Target, an HPt domain-containing protein from Piscirickettsiaceae: MIGNRTQEIIDAIGITNFIELYTLFNATWPVEIKKLQHTNERKLALHKLKGNCYSVGLDLIGKHIESVEDILDHGAESTAREHFSLLIKEIELEQDNIKQLIARY

Starting nanobody (VHH), numbered sequentially along the chain: QVQLQESGGGLVQPGGSLRLSCAASGRTDGIAGASWFRQAPGKEREFVATAMFNNDSTFYADSVQGRFTVSRDNAKNTVYLQMNSLKPEDTAVYYCAILQLVSENTLRRYWGQGTQVTVSS

Backbone model:
Amino acid sequence: MIGNRTQEIIDAIGITNFIELYTLFNATWPVEIKKLQHTNERKLALHKLKGNCYSVGLDLIGKHIESVEDILDHGAESTAREHFSLLIKEIELEQDNIKQLIARY
Amino acid sequence: QVQLQESGGGLVQPGGSLRLSCAASGRTDGIAGASWFRQAPGKEREFVATAMFNNDSTFYADSVQGRFTVSRDNAKNTVYLQMNSLKPEDTAVYYCAILQLVSENTLRRYWGQGTQVTVSS
């Protein structure tokens, strides 16, 4: 199982650049979550959210989104919607973890 | 389009306090976060603190944790850095950086010109 890579990203690009990426992530993920309510925006929103998660090293959430994309591709829309609230909780938990990582710099 | 005005620097004795301000004016819609960085002579610029505007999160470097507090006044588009228990190693030029969302997925970073903080007896 591949864990999150946030520490590796901070080490590679530096704290200044990571704070920029993380600021963008925090500004955009709630917008994409709201778009999940609309069938015609849902797939693009999941794709963007997945990319945003990977860009800040939230690989486990990115993999979860890949699972939700597969669920939607197989037509199980109500099952996929159950996962949307789980994604929110996961992101909020990881925001606490990222706060602790940034504090080390 | 966005103009930054930093203020509040100066000379202070060890153990003293200063409050830095960073006021944004002009096209200030879409500001997503603000950060303070500092640069001492001969050293690279380092992170000090950040405030995220959409969820009120604040982040601090270990070297300032518990001594510095970042805050904001939403009505004035102003970010503050309250610096307490100042030490000689806090001596640096302090820079404000504002991150503005200028389109759906594009941030633009603006830097202030810096304000000198000197902690010396």

All structures and outcomes here were computed predictions, not measurements.

## Step 1: Leu107→Phe

The first substitution was Leu107→Phe in CDR3. The starting design could not be placed reliably on the target, so the leucine had no known partners. With Phe107 in place, the binder was predicted to bind worse, and the substitution was dropped. The variant could not be placed either, so no contacts explained the loss.

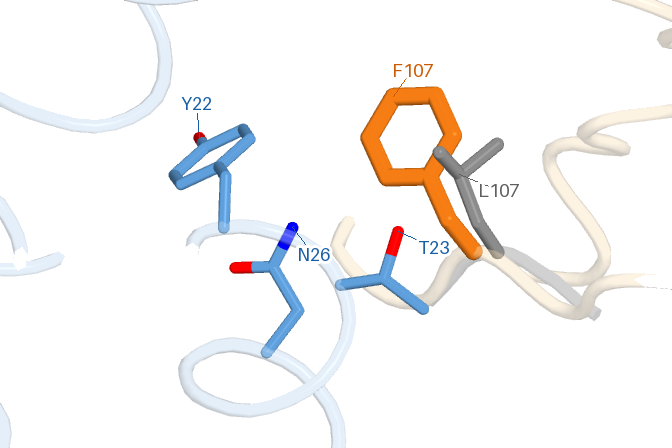
Leu107→Phe near target Tyr22, Thr23 and Asn26, with the old binder overlaid on the new pose (old side chain gray, new orange, target residues blue). These views use one predicted model apiece and draw its polar contacts as dashes; only those that persist from model to model count as bonds in the text.

## Step 2: Phe59→Tyr/Asn105→Leu/Leu107→Asn

This step added a hydroxyl at CDR2 position 59 and swapped a polar and a hydrophobic residue in CDR3, all without known contacts. For this variant, the modelled interface was worse, and the starting design stayed. Its pose remained uncertain, as did the cause.

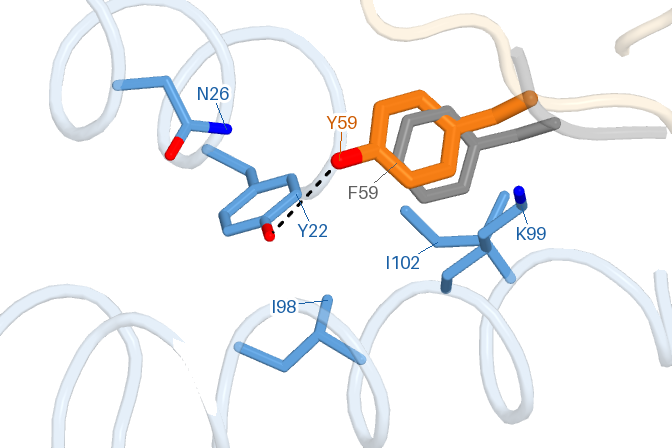
Phe59→Tyr near target Tyr22, Lys99 and Ile102.

## Step 3: Phe59→Ile

The binder's Phe59, its partners still unknown, traded its ring for a smaller, branched side chain. The Phe59→Ile variant was dropped for weaker predicted binding. No dependable pose emerged to suggest why.

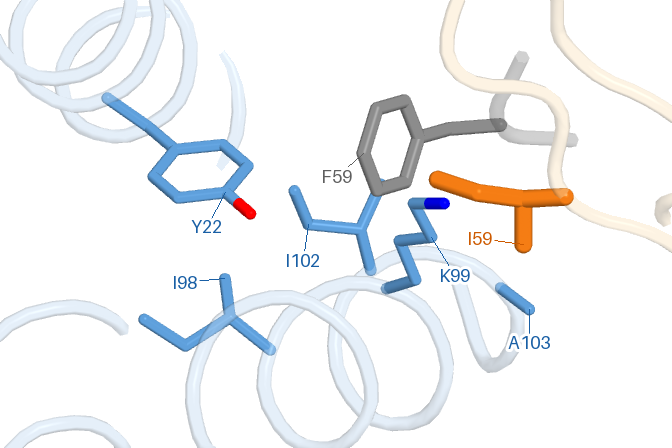
Phe59→Ile near target Tyr22, Lys99, Ile102 and Ala103.

## Step 4: Phe59→Asp/Glu104→Trp/Arg109→Asn

These substitutions put an acid in CDR2 and removed two charges from CDR3, again at residues with no assigned contacts. With them in place, the binder was predicted to underperform the starting design, which was retained. The complex was too uncertain to interpret.

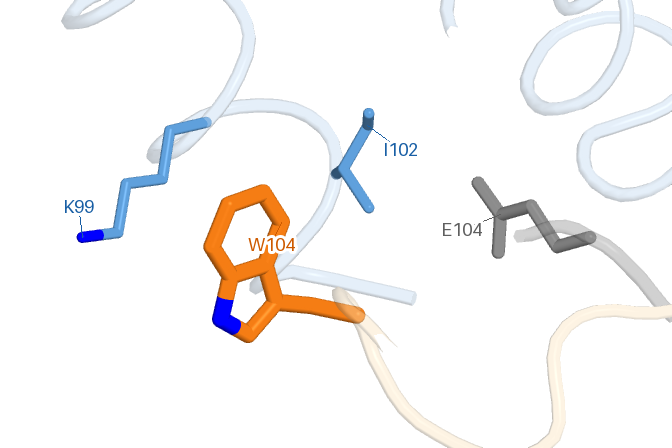
Glu104→Trp near target Lys99 and Ile102, with the old binder overlaid on the new pose.

## Step 5: Ala32→Val/Phe59→Ile/Leu107→Phe

The substitutions from steps 1 and 3 were combined with Ala32→Val in CDR1, another position without known partners. With all three, the binder was predicted to bind far better and became the best design so far.

A defined pose appeared on the target's helices. Val32 rested on target Ala27, Phe107 on target Leu24, and Ile59 against target Tyr22, Lys99, Ile102 and Ala103. Hydrophobic contacts from all three loops probably supported one orientation together. Two of the substitutions had hurt singly and Val32 was never tried alone, so the credit went to the combination.

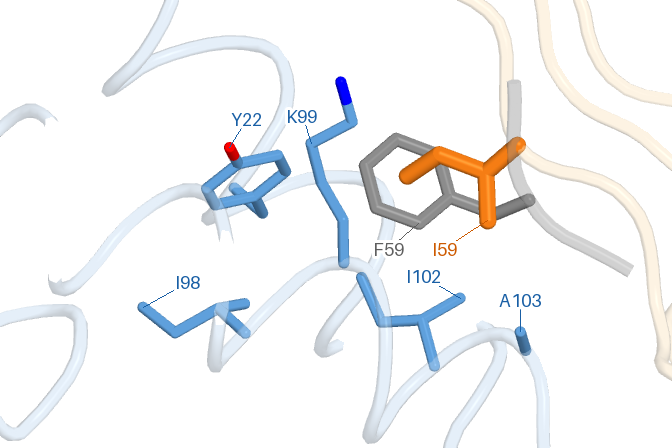
Phe59→Ile among target Tyr22, Ile98, Lys99, Ile102 and Ala103.

## Step 6: Ser35→Tyr/Met52→Val/Phe107→Ser

Ser35 in CDR1 had grazed target Ile19, Met52 in CDR2 had lain against target Tyr22, Thr23 and Asn26, and Phe107 had covered target Leu24. For this variant, computed binding was far worse, and it was discarded.

The binder moved. Tyr35 hydrogen-bonded to target Glu90, Val52 met target His83 and Leu86, and Ser107 brushed target Lys89 and Leu93. The binder's Asn54 and Asn55 lost their hydrogen bonds to target Asn26. Shrinking two packing residues while enlarging a third may have spoiled the original fit.

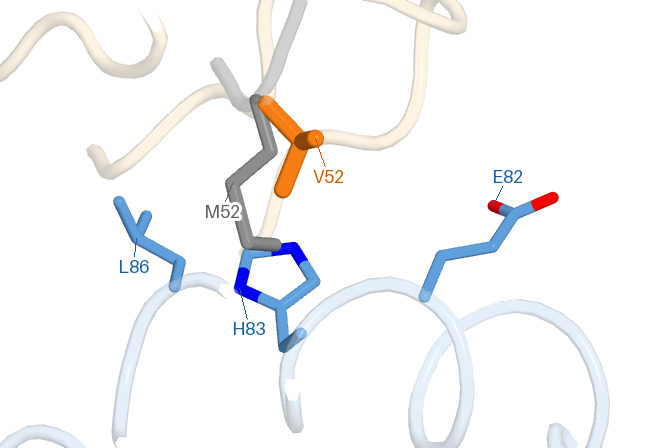
Met52→Val near target Glu82, His83 and Leu86, with the old binder overlaid on the new pose.

## Step 7: Met52→Gln

Met52, in contact with target Tyr22, Thr23 and Asn26, became a polar residue of similar length. The Met52→Gln variant was dropped, with far weaker predicted binding. Gln52 found no stable partner, and the binder's Asn54 and Asn55 again let go of target Asn26. In this version of the loop, the amide apparently could not repay the lost packing with hydrogen bonds.

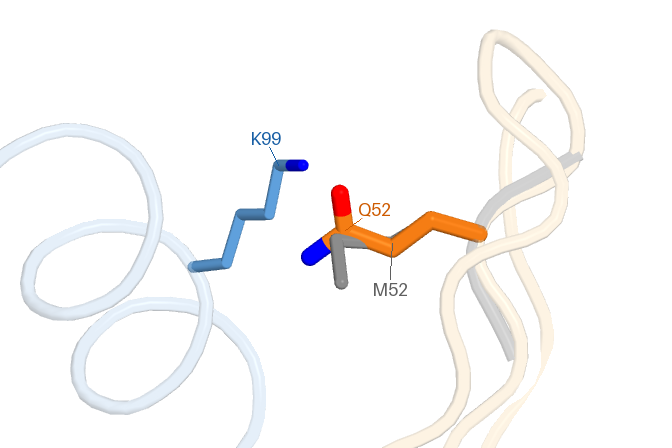
Met52→Gln near target Lys99, with the old binder overlaid on the new pose.

## Step 8: Ile59→Leu/Phe107→Leu

Leucine replaced both Ile59, seated against target Tyr22, Lys99, Ile102 and Ala103, and Phe107, on target Leu24. With both in place, the binder was expected to fall far short of the best design so far and was set aside. It no longer had a reliable pose. Since both positions stayed hydrophobic, shape probably mattered at one or both.

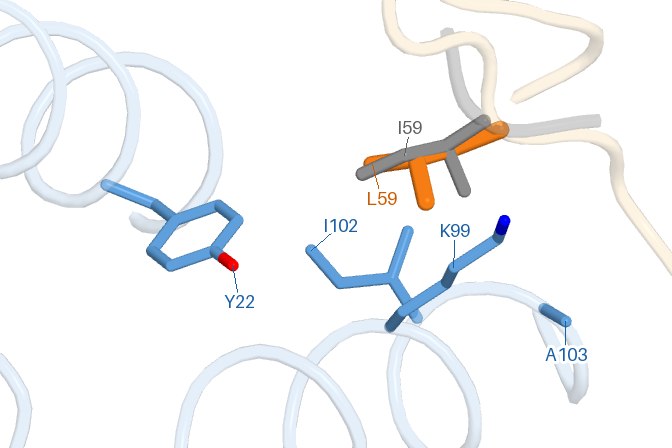
Ile59→Leu near target Tyr22, Lys99, Ile102 and Ala103.

## Step 9: Val32→Ile/Ile59→Phe/Glu104→Asp

Val32, on target Ala27, and Ile59, in the patch around target Ile102, both grew. Glu104 in CDR3, which formed a salt bridge with target Lys48 but lay near target Glu32, was shortened. The resulting binder was predicted to bind far worse and was not kept. Its placement became uncertain. Crowding at binder position 32 or 59 was plausible, though neither was isolated.

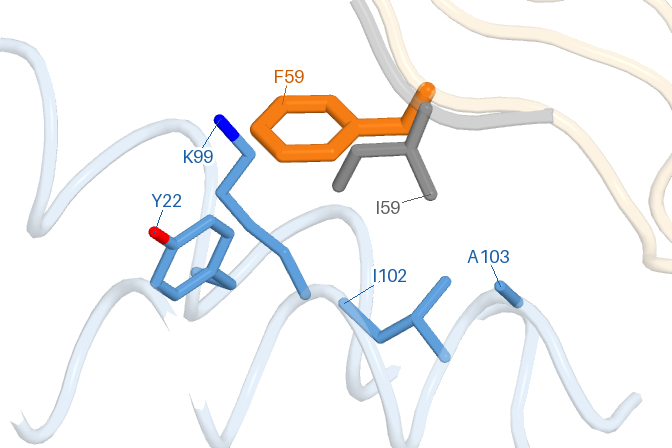
Ile59→Phe near target Tyr22, Lys99, Ile102 and Ala103, with the variant overlaid on the earlier pose.

## Step 10: Leu101→Tyr

Leu101 in CDR3, which only skimmed target Leu24, became tyrosine. For this variant, the modelled interface was far worse, so leucine stayed. No trustworthy pose remained. So light a contact did not explain the loss, although the ring may have lacked room or reshaped the loop.

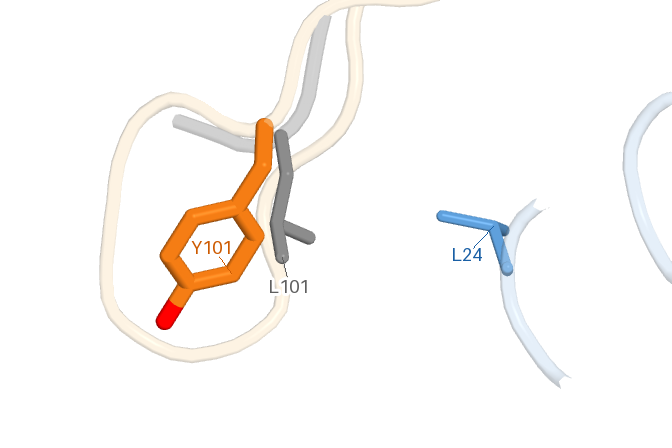
Leu101→Tyr near target Leu24, with the variant overlaid on the earlier pose.

## Step 11: Met52→Gln/Asn55→Asp

Two CDR2 residues changed: Met52, which lay on target Tyr22, Thr23 and Asn26, and Asn55, which hydrogen-bonded to that same asparagine. The variant was kept for better predicted binding and became the best design so far.

Gln52 preserved the packing on target Tyr22 and Thr23 and added hydrogen bonds to target Thr23 and Asn26, while Asp55 still bonded to the latter. The binder's Phe47 and Thr50 gained contact with target Ile15 and Ile19, respectively. Given step 7, glutamine appeared to depend on Asp55, which perhaps held the loop where the amide could find partners.

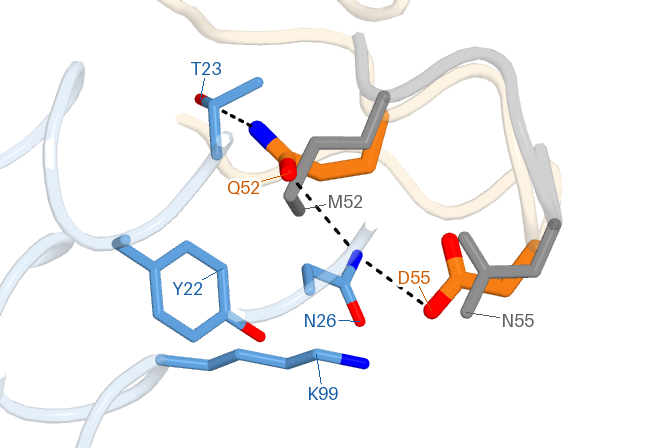
Met52→Gln/Asn55→Asp with target Tyr22, Thr23, Asn26 and Lys99.

## Step 12: Glu104→Asp

Glu104, paired with target Lys48 and close to the like-charged target Glu32, was now shortened on its own. With Asp104 in place, the binder was predicted to roughly match the best design so far, and glutamate stayed. The salt bridge survived and the close approach to target Glu32 disappeared, suggesting that this repulsion had cost little.

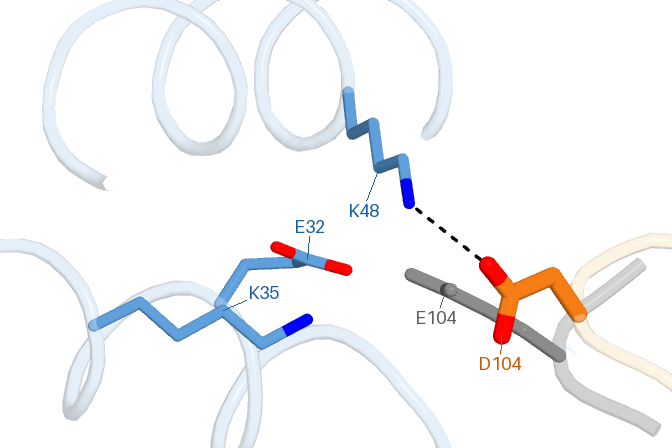
Glu104→Asp near target Glu32, Lys35 and Lys48.

## Step 13: Gly33→Ala/Asn54→His/Glu104→Ile

Gly33 in CDR1 had just reached target Thr23. Asn54 in CDR2 had hydrogen-bonded to the backbone of target Asn26 and leaned on target Asn26 and Ala27, while Glu104 had paired with target Lys48. With all three replaced, the binder was predicted to bind far worse and was discarded. It had no clear pose. Lost polar contacts or added bulk at the glycine could each have been responsible.

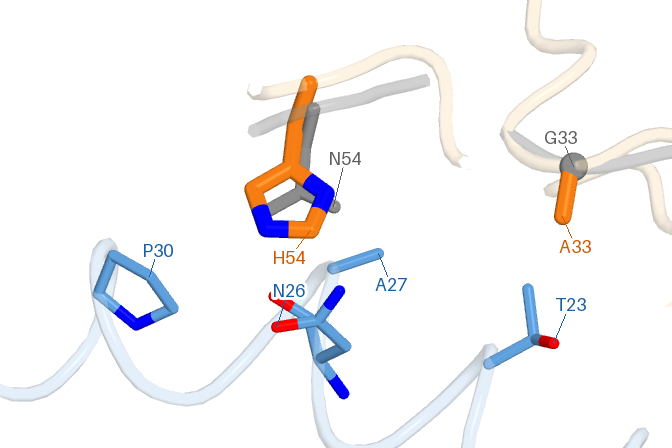
Gly33→Ala/Asn54→His near target Thr23, Asn26, Ala27 and Pro30, with the variant overlaid on the earlier pose.

## Step 14: Gln52→Leu/Ile59→Phe

Gln52 had hydrogen-bonded to target Thr23 and Asn26, and Ile59 had sat against target Lys99, Ile102 and Ala103. For the Gln52→Leu/Ile59→Phe variant, computed binding was worse, and neither substitution was carried forward.

Leu52 touched target Thr23 and Asn26 without hydrogen bonds, and Phe59 met target Tyr22, Lys99 and Ile102. The binder's Ser57 gained a hydrogen bond to target Lys99 and its Asp62 reached target Ala103, but its Thr50 left target Ile19. The gains seemingly did not offset the lost bonds and altered packing.

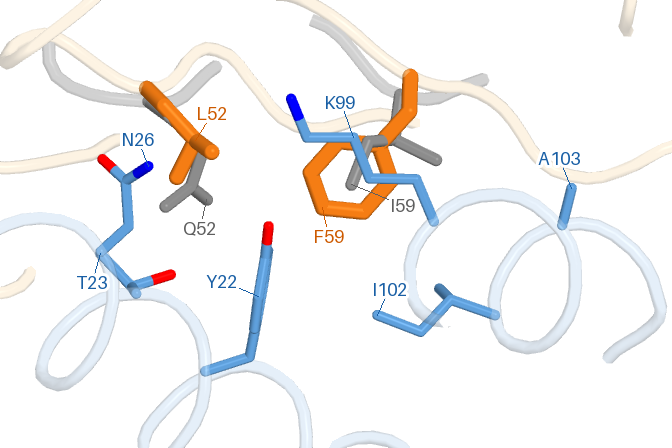
Gln52→Leu/Ile59→Phe with target Tyr22, Thr23, Asn26, Lys99 and Ile102.

## Step 15: Gln52→Asp/Asp55→Asn/Ile59→Phe

This step moved a CDR2 negative charge from position 55 to 52, both hydrogen-bond partners of target Asn26, and put a ring at position 59, beside target Ile102. The variant was dropped, as its predicted binding was far weaker. It could not be placed reliably. Aspartate is shorter than glutamine and lacks its donor group, which may have mattered, but the other substitutions could also have contributed.

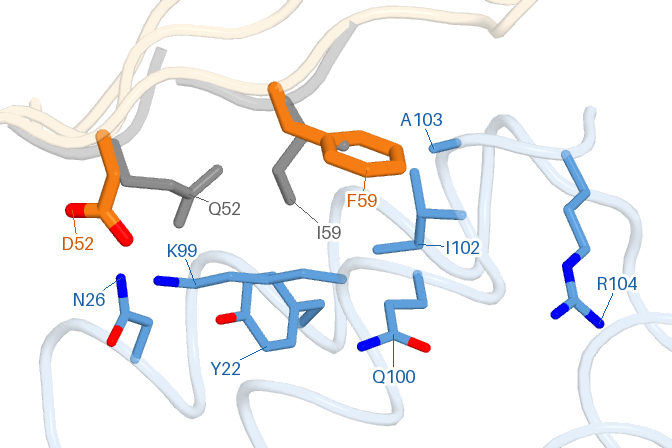
Gln52→Asp/Ile59→Phe near target Tyr22, Asn26, Lys99 and Ile102, with the variant overlaid on the earlier pose.

## Step 16: Leu99→Tyr

The binder's Leu99, in CDR3, had rested on target Glu20, Thr23 and Leu24. With Leu99→Tyr in place, the binder was predicted to outbind the best design so far and replaced it.

Tyr99 kept contact with target Glu20 and Thr23 but not Leu24. Phe107 gained packing on target Thr23, and Asp55 formed a salt bridge with target Lys99. Since tyrosine added no partners itself, the benefit probably came from a small resettling of the wider interface.

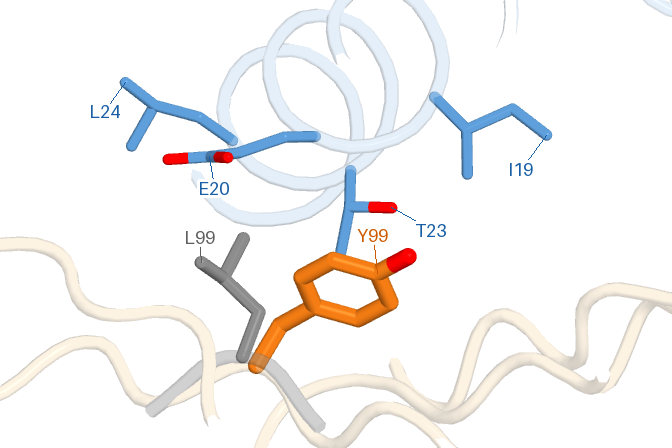
Leu99→Tyr near target Ile19, Glu20, Thr23 and Leu24.

## Step 17: Gly33→Ser/Asp55→Glu

Gly33, lightly touching target Thr23, gained a side chain, and Asp55, bonded to target Asn26 and Lys99, was lengthened. With both substitutions, the binder was expected to bind far worse and was not kept. Its pose became unreliable. Serine may have crowded the helix, or glutamate may have overshot its partners.

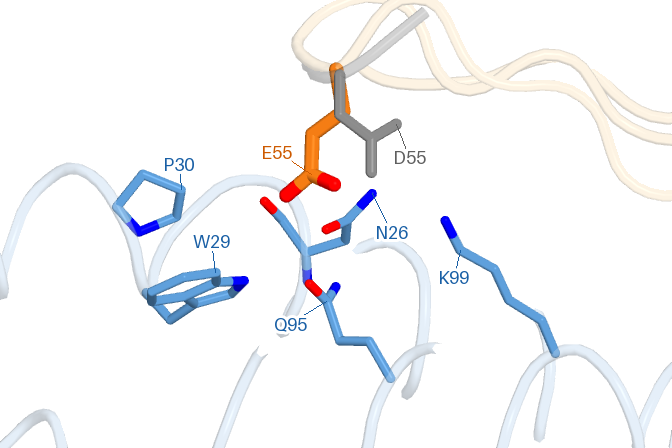
Asp55→Glu near target Asn26, Trp29 and Lys99, with the variant overlaid on the earlier pose.

## The resulting design

The best design overall came from step 16 and carried Ala32→Val/Met52→Gln/Asn55→Asp/Phe59→Ile/Leu99→Tyr/Leu107→Phe. It had a confidently modelled interface and was predicted to bind far better than the start.

Final sequence: QVQLQESGGGLVQPGGSLRLSCAASGRTDGIVGASWFRQAPGKEREFVATAQFNDDSTIYADSVQGRFTVSRDNAKNTVYLQMNSLKPEDTAVYYCAIYQLVSENTFRRYWGQGTQVTVSS

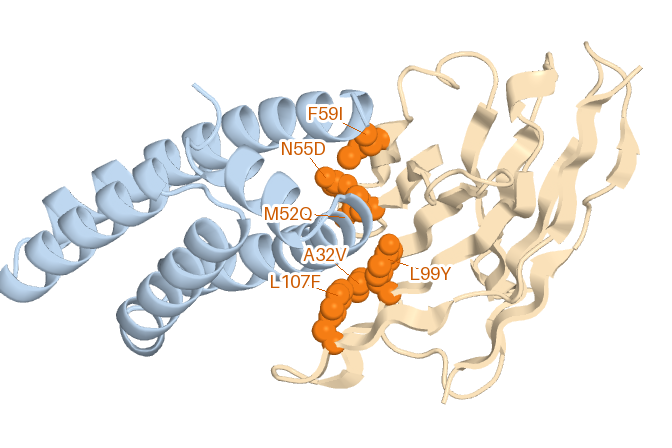
The final complex, with the target pale blue, the binder pale orange and side chains that differ from the start as orange spheres.

## What the predictions favored

The predictions favored a polar CDR2 cluster of Gln52, Asn54 and Asp55 around target Asn26, with Asp55 also pairing with target Lys99. Around it they favored closely fitted packing residues: Val32 on target Ala27, branched Ile59 on target Lys99, Ile102 and Ala103, and aromatic Tyr99 and Phe107 along the target helix from Glu20 to Leu24. Either acid at binder position 104 suited target Lys48.

Unchanged residues completed the modelled interface. The binder's Arg109 bonded to target Asn17 and Glu20, framework Phe37, Phe47 and Trp111 covered the patch around target Ile15, Thr16 and Ile19, and framework Asp62 made a backbone hydrogen bond to target Ala103.

The predictions disfavored Tyr101 in the binder, and Gln52 without Asp55. They also went against variants that enlarged the binder's Gly33, lengthened Asp55, or replaced Asn54, Ile59 or Phe107, although those changes were only tested alongside others. Context mattered: Gln52, Ile59 and Phe107 each lowered predicted binding when introduced alone, yet all belonged to the most favored combination.